# Fitting a nanobody to the helices of a LysR regulator

A protein surface that mixes greasy side chains with acids, bases and amides poses a chemical problem: a binder has to cover the nonpolar patches without stranding the polar groups beside them. Here that surface is a mostly helical site on a LysR family transcriptional regulator from Marinomonas, possibly one domain of the full protein.

Target sequence: MLNNQHLNTFNTLVECKSFTLAAKELNLTQPAVTQHIQKLERELERLLVVRQGKSIEMTPEGEQLYGYIQKVMKEYRLFRKSWDELPSNDGRVDAA

Starting nanobody: EVQLVESGGGLVQPGGSLRLSCAASGFSISTYNMAWFRQAPGKEREFVAESNPFGATEYGASVVGRFTMSRDDSKNTVYLQMNSLRAEDTAVYYCAALRRYLYGVTIKYWGQGTLVTVSS

Modelled complex:
């Protein structure tokens, strides 16, 4: 349901605290960054960020989404570590 | 010129404490995940600790409960307080600045490292 590219854009935006810097980091235009945030806000039916001049701040709902993203990223790293440590599939993994 | 410069390493007895510092120049740490890694002789580089731009921290299983990472964005510096040191903590400790994405990580900058030796 939620688009992973849009989640990644949101995560980078709030950590960079700048649409300009986030666009550079992601190799996107600023309108594309804005569009990704708007699509997330429409899907979630909540505002996630507010602009303060050139910078941005998260709404309370934005902070909740950011926290969710951190948990997802951590669980994925743990999954990948466990997955990458699996024995090679060479026919010898069932010996015990 | 971008630099990360670690300091505070040295010789310490088991059970002792050290505090490492990593001063950044040429960029602001405020928008980066900052991390500590270590490399013991003959081993691969191991994750130690990480702090996101909002100050949330994560630790490697081998150091959790003993090491505390902090950041001071106003001084452009991160710290690693190492308590209850053990011989297996002996390593070169590296500071790093990185970006985490949903399914990947880019390490932007590495420090040169500071040696910590835990020995009787």
């Amino acid at each position: 349901m939620l688009n992973n590219q849009h989640l990644n854009t949101f995560n980078t935006l709030v950590e960079c605290k700048s649409f300009t810097l986030a666009a550079k980091e992601l190799n996107l235009t600023q309108p594309a960054v804005t569009q990704h945030i708007q699509k997330l806000e429409r899907e979630l039916e909540r505002l996630l960020v507010v602009r303060q001049g050139k910078s941005i701040e998260m709404t309370p709902e934005g902070e909740q989404l950011y926290g969710y993203i951190q948990k997802v990223m951590k669980e994925y790293r743990l999954f990948r570590k466990s997955w990458d440590e699996l024995p090679s599939n060479d026919g010898r993994v069932d010996a015990a | 010129e971008v630099q990360l410069v670690e300091s505070g390493g040295g010789l310490v007895q088991p059970g002792g404490s050290l505090r490492l510092s990593c001063a950044a120049s040429g960029f602001s740490i405020s928008t980066y995940n900052m991390a500590w890694f270590r490399q013991a002789p003959g081993k691969e580089r191991e994750f130690v600790a990480e702090s996101n731009p909002f100050g949330a921290t994560e630790y490697g299983a081998s150091v959790v409960g003993r090491f505390t990472m902090s950041r001071d964005d106003s001084k452009n510096t991160v710290y690693l307080q190492m308590n209850s040191l053990r011989a297996e903590d002996t390593a070169v400790y590296y500071c790093a600045a990185l970006r985490r994405y949903l399914y990947g990580v880019t390490i932007k900058y590495w420090g040169q490292g500071t040696l910590v030796t835990v020995s009787s």

All complexes here are computer models, and all binding outcomes are predictions drawn from them rather than measurements. Numbering runs sequentially along each chain instead of following an antibody scheme. Each trial mutates the best design so far and is compared with it.

## The CDR1 edge and the CDR3 tip

Trial 1 combines Ser30Asp and Thr31Gln in CDR1 with Leu102Lys in CDR3. Ser30 makes a backbone hydrogen bond with the target's Lys17, and Thr31 rests on Cys16. Leu102 lies against target Asn4, Leu7, Asn8 and Met73, its backbone hydrogen-bonded to Asn8. With these mutations introduced, predicted affinity falls sharply, and modelling finds no reliable pose. Burying lysine's charge beside leucine and methionine may be costly, but the three effects cannot be separated.

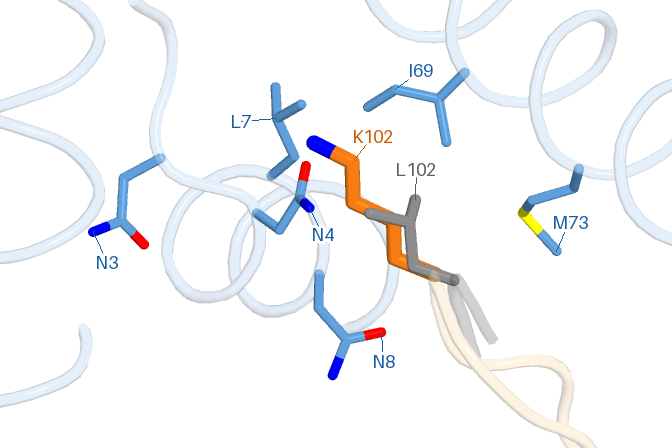
Leu102Lys laid onto the earlier design's pose near target Asn4, Leu7, Asn8 and Met73, with the old side chain gray, the new one orange and target residues blue. Only one of the repeated predictions is pictured each time, with dashes for its possible hydrogen bonds; the description keeps to bonds found in a majority of the models.

## CDR2 and its charged neighbors

Trial 2 is Glu58Asp, shortening an acid that touches the target's Lys74 and forms a salt bridge with Arg77. The variant is predicted to bind about as tightly as the best design so far, so Glu58 stays. Aspartate bridges to both basic residues, with no evident benefit.

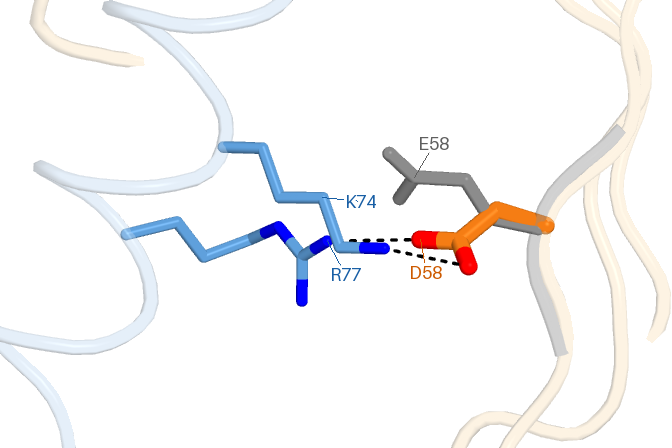
Glu58Asp beside target Lys74 and Arg77.

Trial 3, Glu58Arg, reverses the charge facing that same pair. The computed result is parity, and Glu58 again stays. Arginine lies against the target's Arg77 despite their like charges, while a few contacts shift elsewhere. Since either charge is tolerated, the salt bridge probably contributes little.

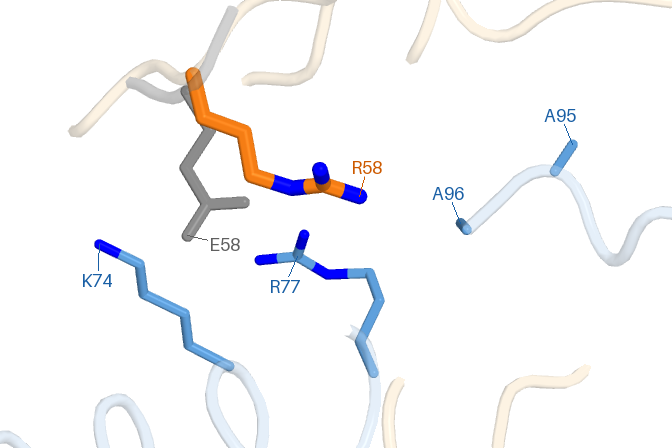
Glu58Arg with target Lys74 and Arg77.

Trial 4 is Pro53Lys, at a residue that sits against the target's Glu15. All told, the variant is expected to bind far more weakly, and it has no dependable pose. Lysine might seem a natural partner for glutamate, but proline's rigid ring may be needed to shape the loop.

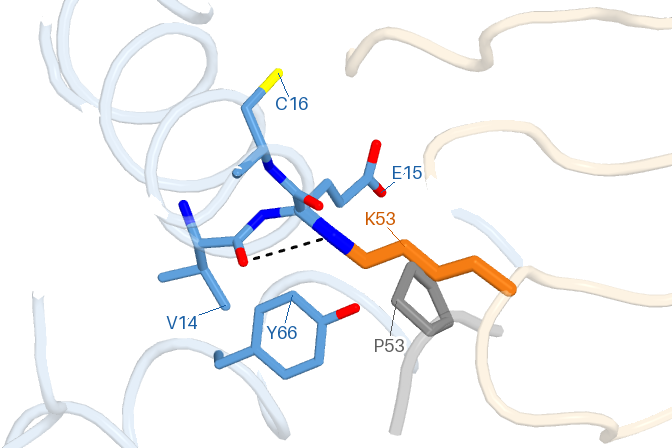
Pro53Lys near target Val14, Glu15, Cys16 and Tyr66.

## The nonpolar patches under CDR3 and CDR2

Trial 5, Leu102Ile, reshapes the side chain lying on target Asn4, Leu7, Asn8 and Met73. Predicted affinity rises, making this the best design so far. Isoleucine keeps those contacts and the backbone hydrogen bond, and also reaches Ile69 and Val72. Fuller nonpolar packing plausibly outweighs the loss of the binder's Ser30 bond to Lys17 and Tyr101 contact with Leu26.

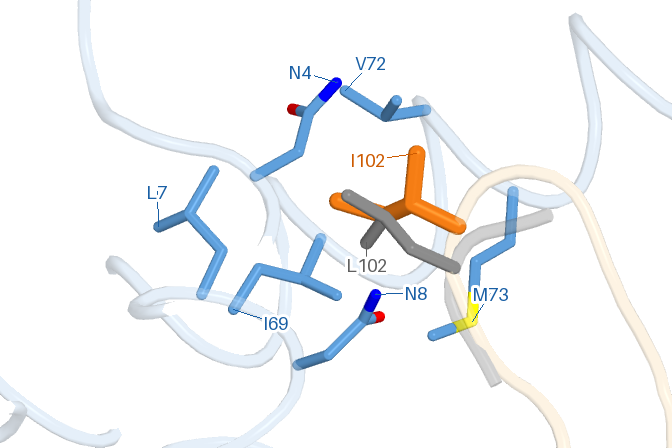
Leu102Ile among target Asn4, Leu7, Asn8, Ile69, Val72 and Met73.

Trial 6 swaps aromatic rings with Phe54Trp, Tyr101Phe and Tyr103Trp. At this stage Phe54 covers target Glu15, Lys17, Met58 and Tyr66, while Tyr101 touches Asn8 and Tyr103 touches Tyr76. The variant is predicted to bind much less tightly and is dropped. Trp54 trades Glu15 for packing and a hydrogen bond at Val14, and Phe101 adds Leu26. Trp103 leaves Tyr76 for Asn8, and the binder's Ile102 loses Val72. The larger rings may unsettle CDR3, though no single mutation can be blamed.

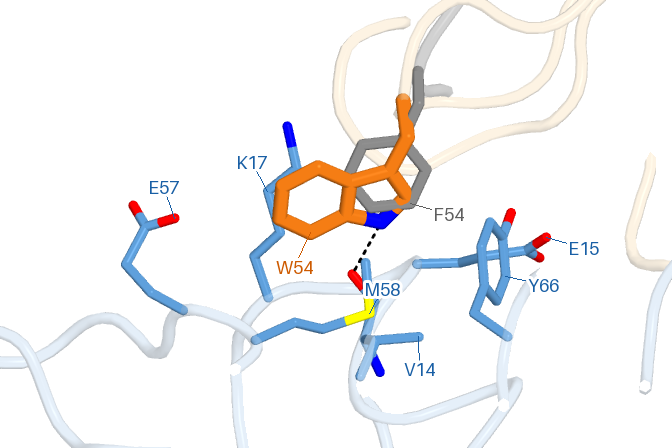
Phe54Trp near target Val14, Glu15, Lys17, Met58 and Tyr66.

Trial 7 brings together Phe54Leu, Arg100Gly and Ile102Phe. Phe54 lies on the patch around target Met58 and Tyr66, Arg100 on Met73 and the like-charged Arg77, and Ile102 in the pocket between Leu7 and Val72. The computed result is a large loss, with no convincing complex. A missing ring, a looser loop or a crowded pocket could each contribute.

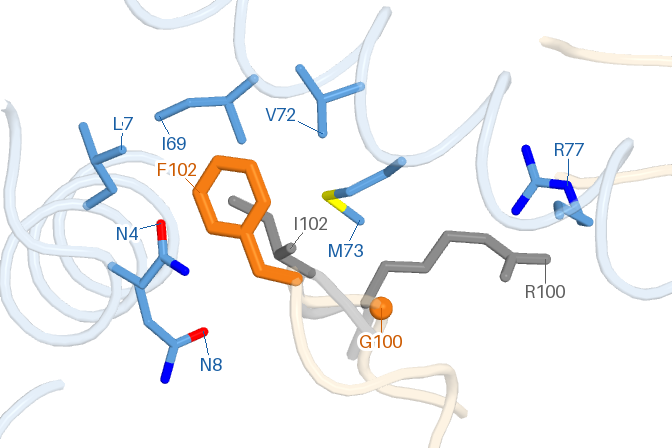
Ile102Phe and Arg100Gly near target Leu7, Ile69, Val72, Met73 and Arg77.

Trial 8 combines Pro53His, Arg99Ile and Ile102Ser. Pro53 touches the target's Glu15, Arg99 forms a salt bridge with Glu25, and Ile102 occupies the pocket. This variant is expected to bind far more weakly, and its placement on the target is uncertain. It gives up loop rigidity, a charge pair and nonpolar bulk at once, so the cause is unresolved.

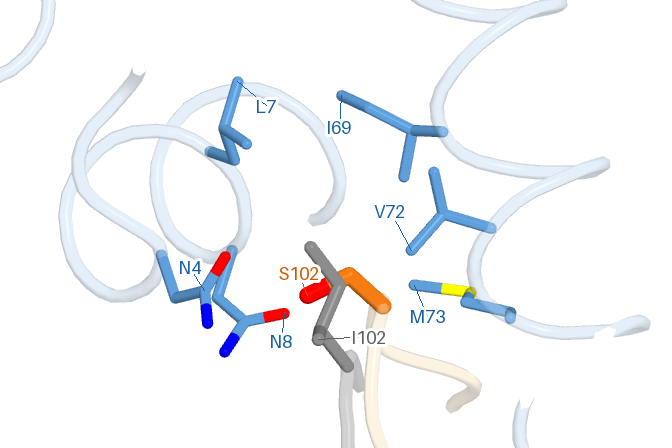
Ile102Ser laid onto the earlier design's pose, near target Leu7, Ile69, Val72 and Met73.

## Around the target's Cys16 and Glu25

Trial 9 is Thr31Ile, at the CDR1 residue resting on target Cys16. With isoleucine introduced, modelled affinity rises, and the mutation is carried forward. Ile31 still touches Cys16, whose sulfur probably suits a hydrocarbon neighbor. Nearby, the binder's Tyr32 gains a hydrogen bond to Glu25, and Arg99 gains contact with Thr12 and a salt bridge to Glu15, so some benefit may be indirect.

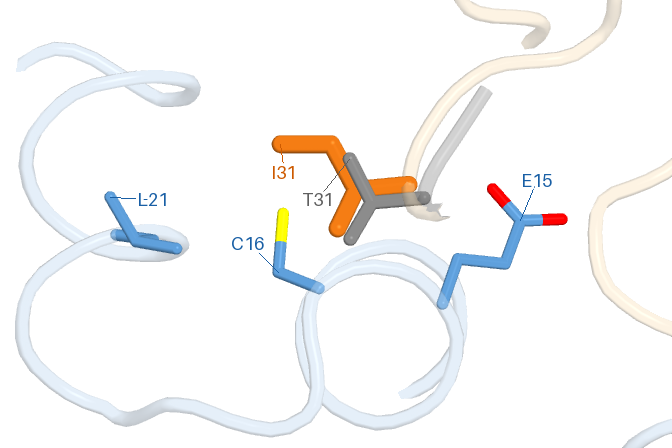
Thr31Ile beside target Glu15, Cys16 and Leu21.

Trial 10 joins Asn33Ser, Ile102Leu and Lys108His. Asn33 only grazes the target's Glu15, Ile102 sits in the pocket, and Lys108 in CDR3 forms a salt bridge with Glu25. The variant is predicted to bind more tightly, and all three mutations enter the best design so far. Ser33 has no lasting target contact, and Leu102 gives up Ile69 and Met73. His108 both lies against Glu25 and hydrogen-bonds to it. The binder's Tyr101 replaces Tyr32 as a hydrogen-bond partner of that acid, and Arg99 leaves Thr12. A better fit around Glu25 may explain the gain, but the credit cannot be assigned.

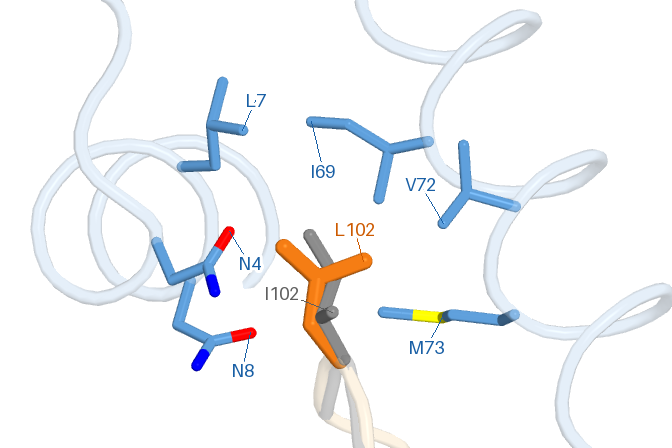
Ile102Leu among target Asn4, Leu7, Asn8, Ile69, Val72 and Met73.

Trial 11, Arg99His, replaces the residue that now bridges target Glu15 and Glu25. The computed result is a loss, so Arg99 stays. Histidine touches and hydrogen-bonds to Glu25, but both salt bridges disappear. It is probably too short and too weakly charged to serve both acids.

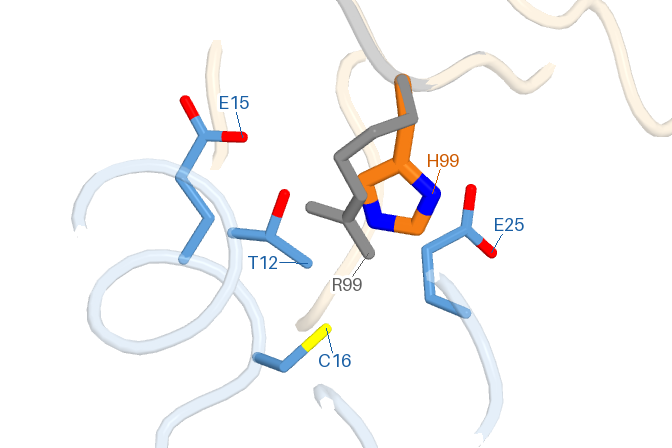
Arg99His near target Thr12, Glu15, Cys16 and Glu25.

Trial 12 is His108Trp, enlarging the ring that touches and hydrogen-bonds to target Glu25. The variant is expected to bind far more weakly and yields no trustworthy pose. Tryptophan can also donate a hydrogen bond, but its bulk may not fit here.

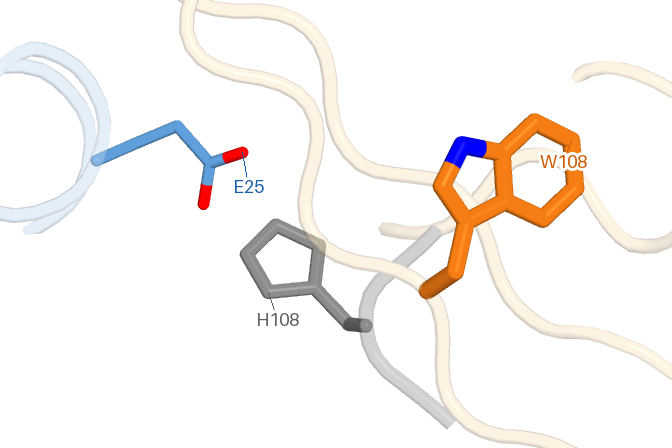
His108Trp laid onto the earlier design's pose beside target Glu25.

## CDR3 between the pocket and the acids

Trial 13, Leu102Pro, alters the residue that contacts target Asn4, Leu7, Asn8 and Val72 and bonds to Asn8 through its backbone. Predicted affinity drops steeply, and no clear binding mode emerges. Proline lacks a backbone NH and leucine's reach, so it could disrupt both the hydrogen bond and the packing.

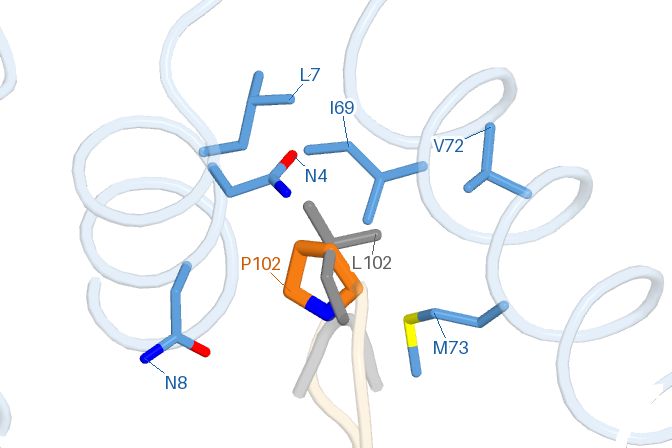
Leu102Pro near target Asn4, Leu7, Asn8 and Val72.

Trial 14, Arg99Val, removes the charge paired with target Glu15 and Glu25. The variant is predicted to bind much less tightly. Valine only touches Glu25, and the binder's His108 stops packing against that acid. New contacts from Tyr101 to Leu26 and Tyr103 to Asn4 do not compensate. The order of arginine, then histidine, then valine suggests that this position needs polarity, preferably a positive charge.

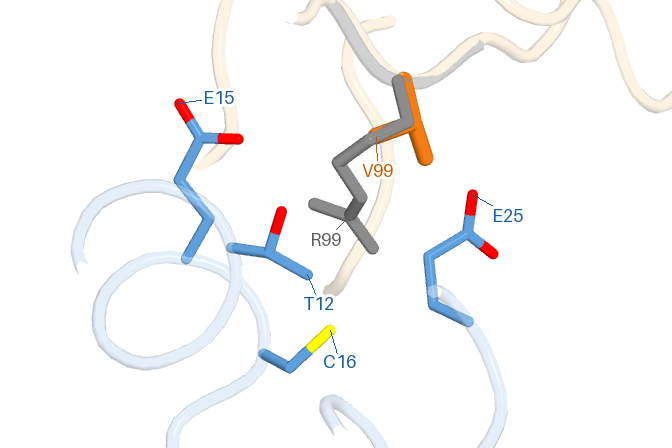
Arg99Val near target Thr12, Glu15, Cys16 and Glu25.

Trial 15 repeats Leu102Ile in the current background, where leucine touches target Asn4, Leu7, Asn8 and Val72. The computed result is parity, so leucine stays. Isoleucine adds Ile69 and Met73 and keeps the backbone bond, but loses its packing on Asn8. Its earlier advantage apparently depends on context, and trial 10's gain more likely comes from Ser33, His108 or both.

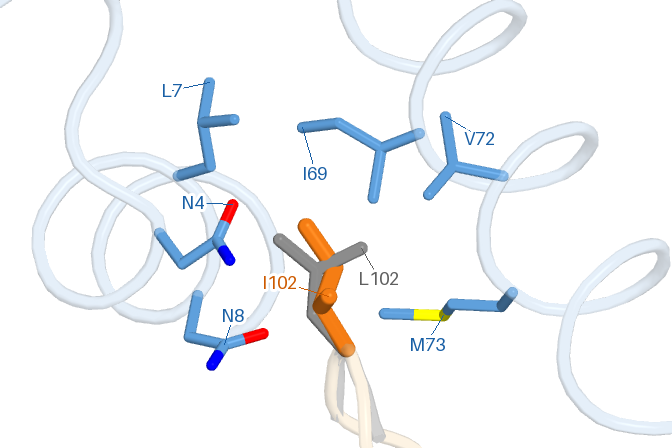
Leu102Ile among target Asn4, Leu7, Asn8, Ile69, Val72 and Met73.

Trial 16, Leu102Tyr, puts an aromatic ring in place of the leucine lying on those same target residues. All told, the variant is expected to bind far more weakly and is dropped. Tyrosine retains leucine's partners and backbone bond, so the contacts do not explain the loss. Its size or hydroxyl may suit the pocket poorly.

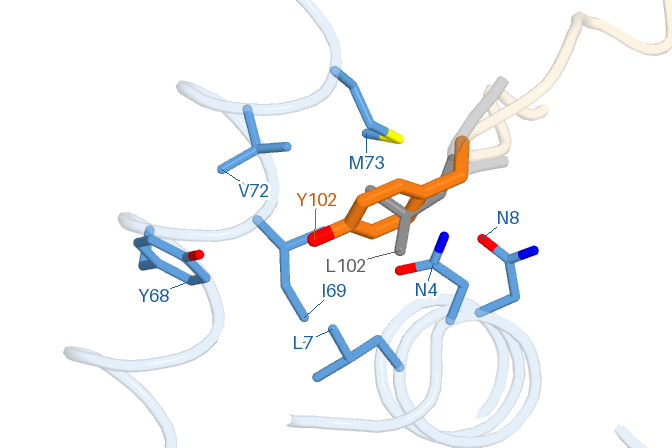
Leu102Tyr near target Asn4, Leu7, Asn8, Tyr68 and Val72.

## What this target wants

The overall best design comes from trial 10 and differs from the start by Thr31Ile, Asn33Ser and Lys108His. It has a confidently modelled interface and is predicted to bind far better than the starting nanobody.

Final sequence: EVQLVESGGGLVQPGGSLRLSCAASGFSISIYSMAWFRQAPGKEREFVAESNPFGATEYGASVVGRFTMSRDDSKNTVYLQMNSLRAEDTAVYYCAALRRYLYGVTIHYWGQGTLVTVSS

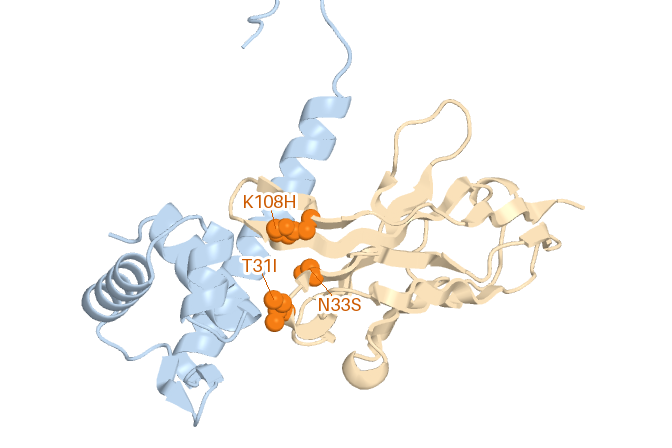
The whole final complex, with the target pale blue, the binder pale orange and the side chains that differ from the start as orange spheres.

The predictions favor leucine or isoleucine at binder position 102, seated by target Leu7 and Val72 with a backbone hydrogen bond to Asn8. They favor arginine at 99 to span the target's Glu15 and Glu25, and isoleucine at 31 against Cys16. His108 and Tyr101 hydrogen-bond to Glu25, although histidine's benefit is seen only together with Ser33.

In CDR2, the models support keeping Pro53 against the target's Glu15, while position 58 accepts either charge. Binder Asn52 and Phe54 at Tyr66, Arg100 at Met73 and Tyr103 at Tyr76 complete the interface, but none is tested alone.

The predictions argue against proline or tyrosine at 102, histidine or valine at 99, lysine at 53 and tryptophan at 108. Lysine, serine and phenylalanine at 102 are also suspect, though they appear only in combinations.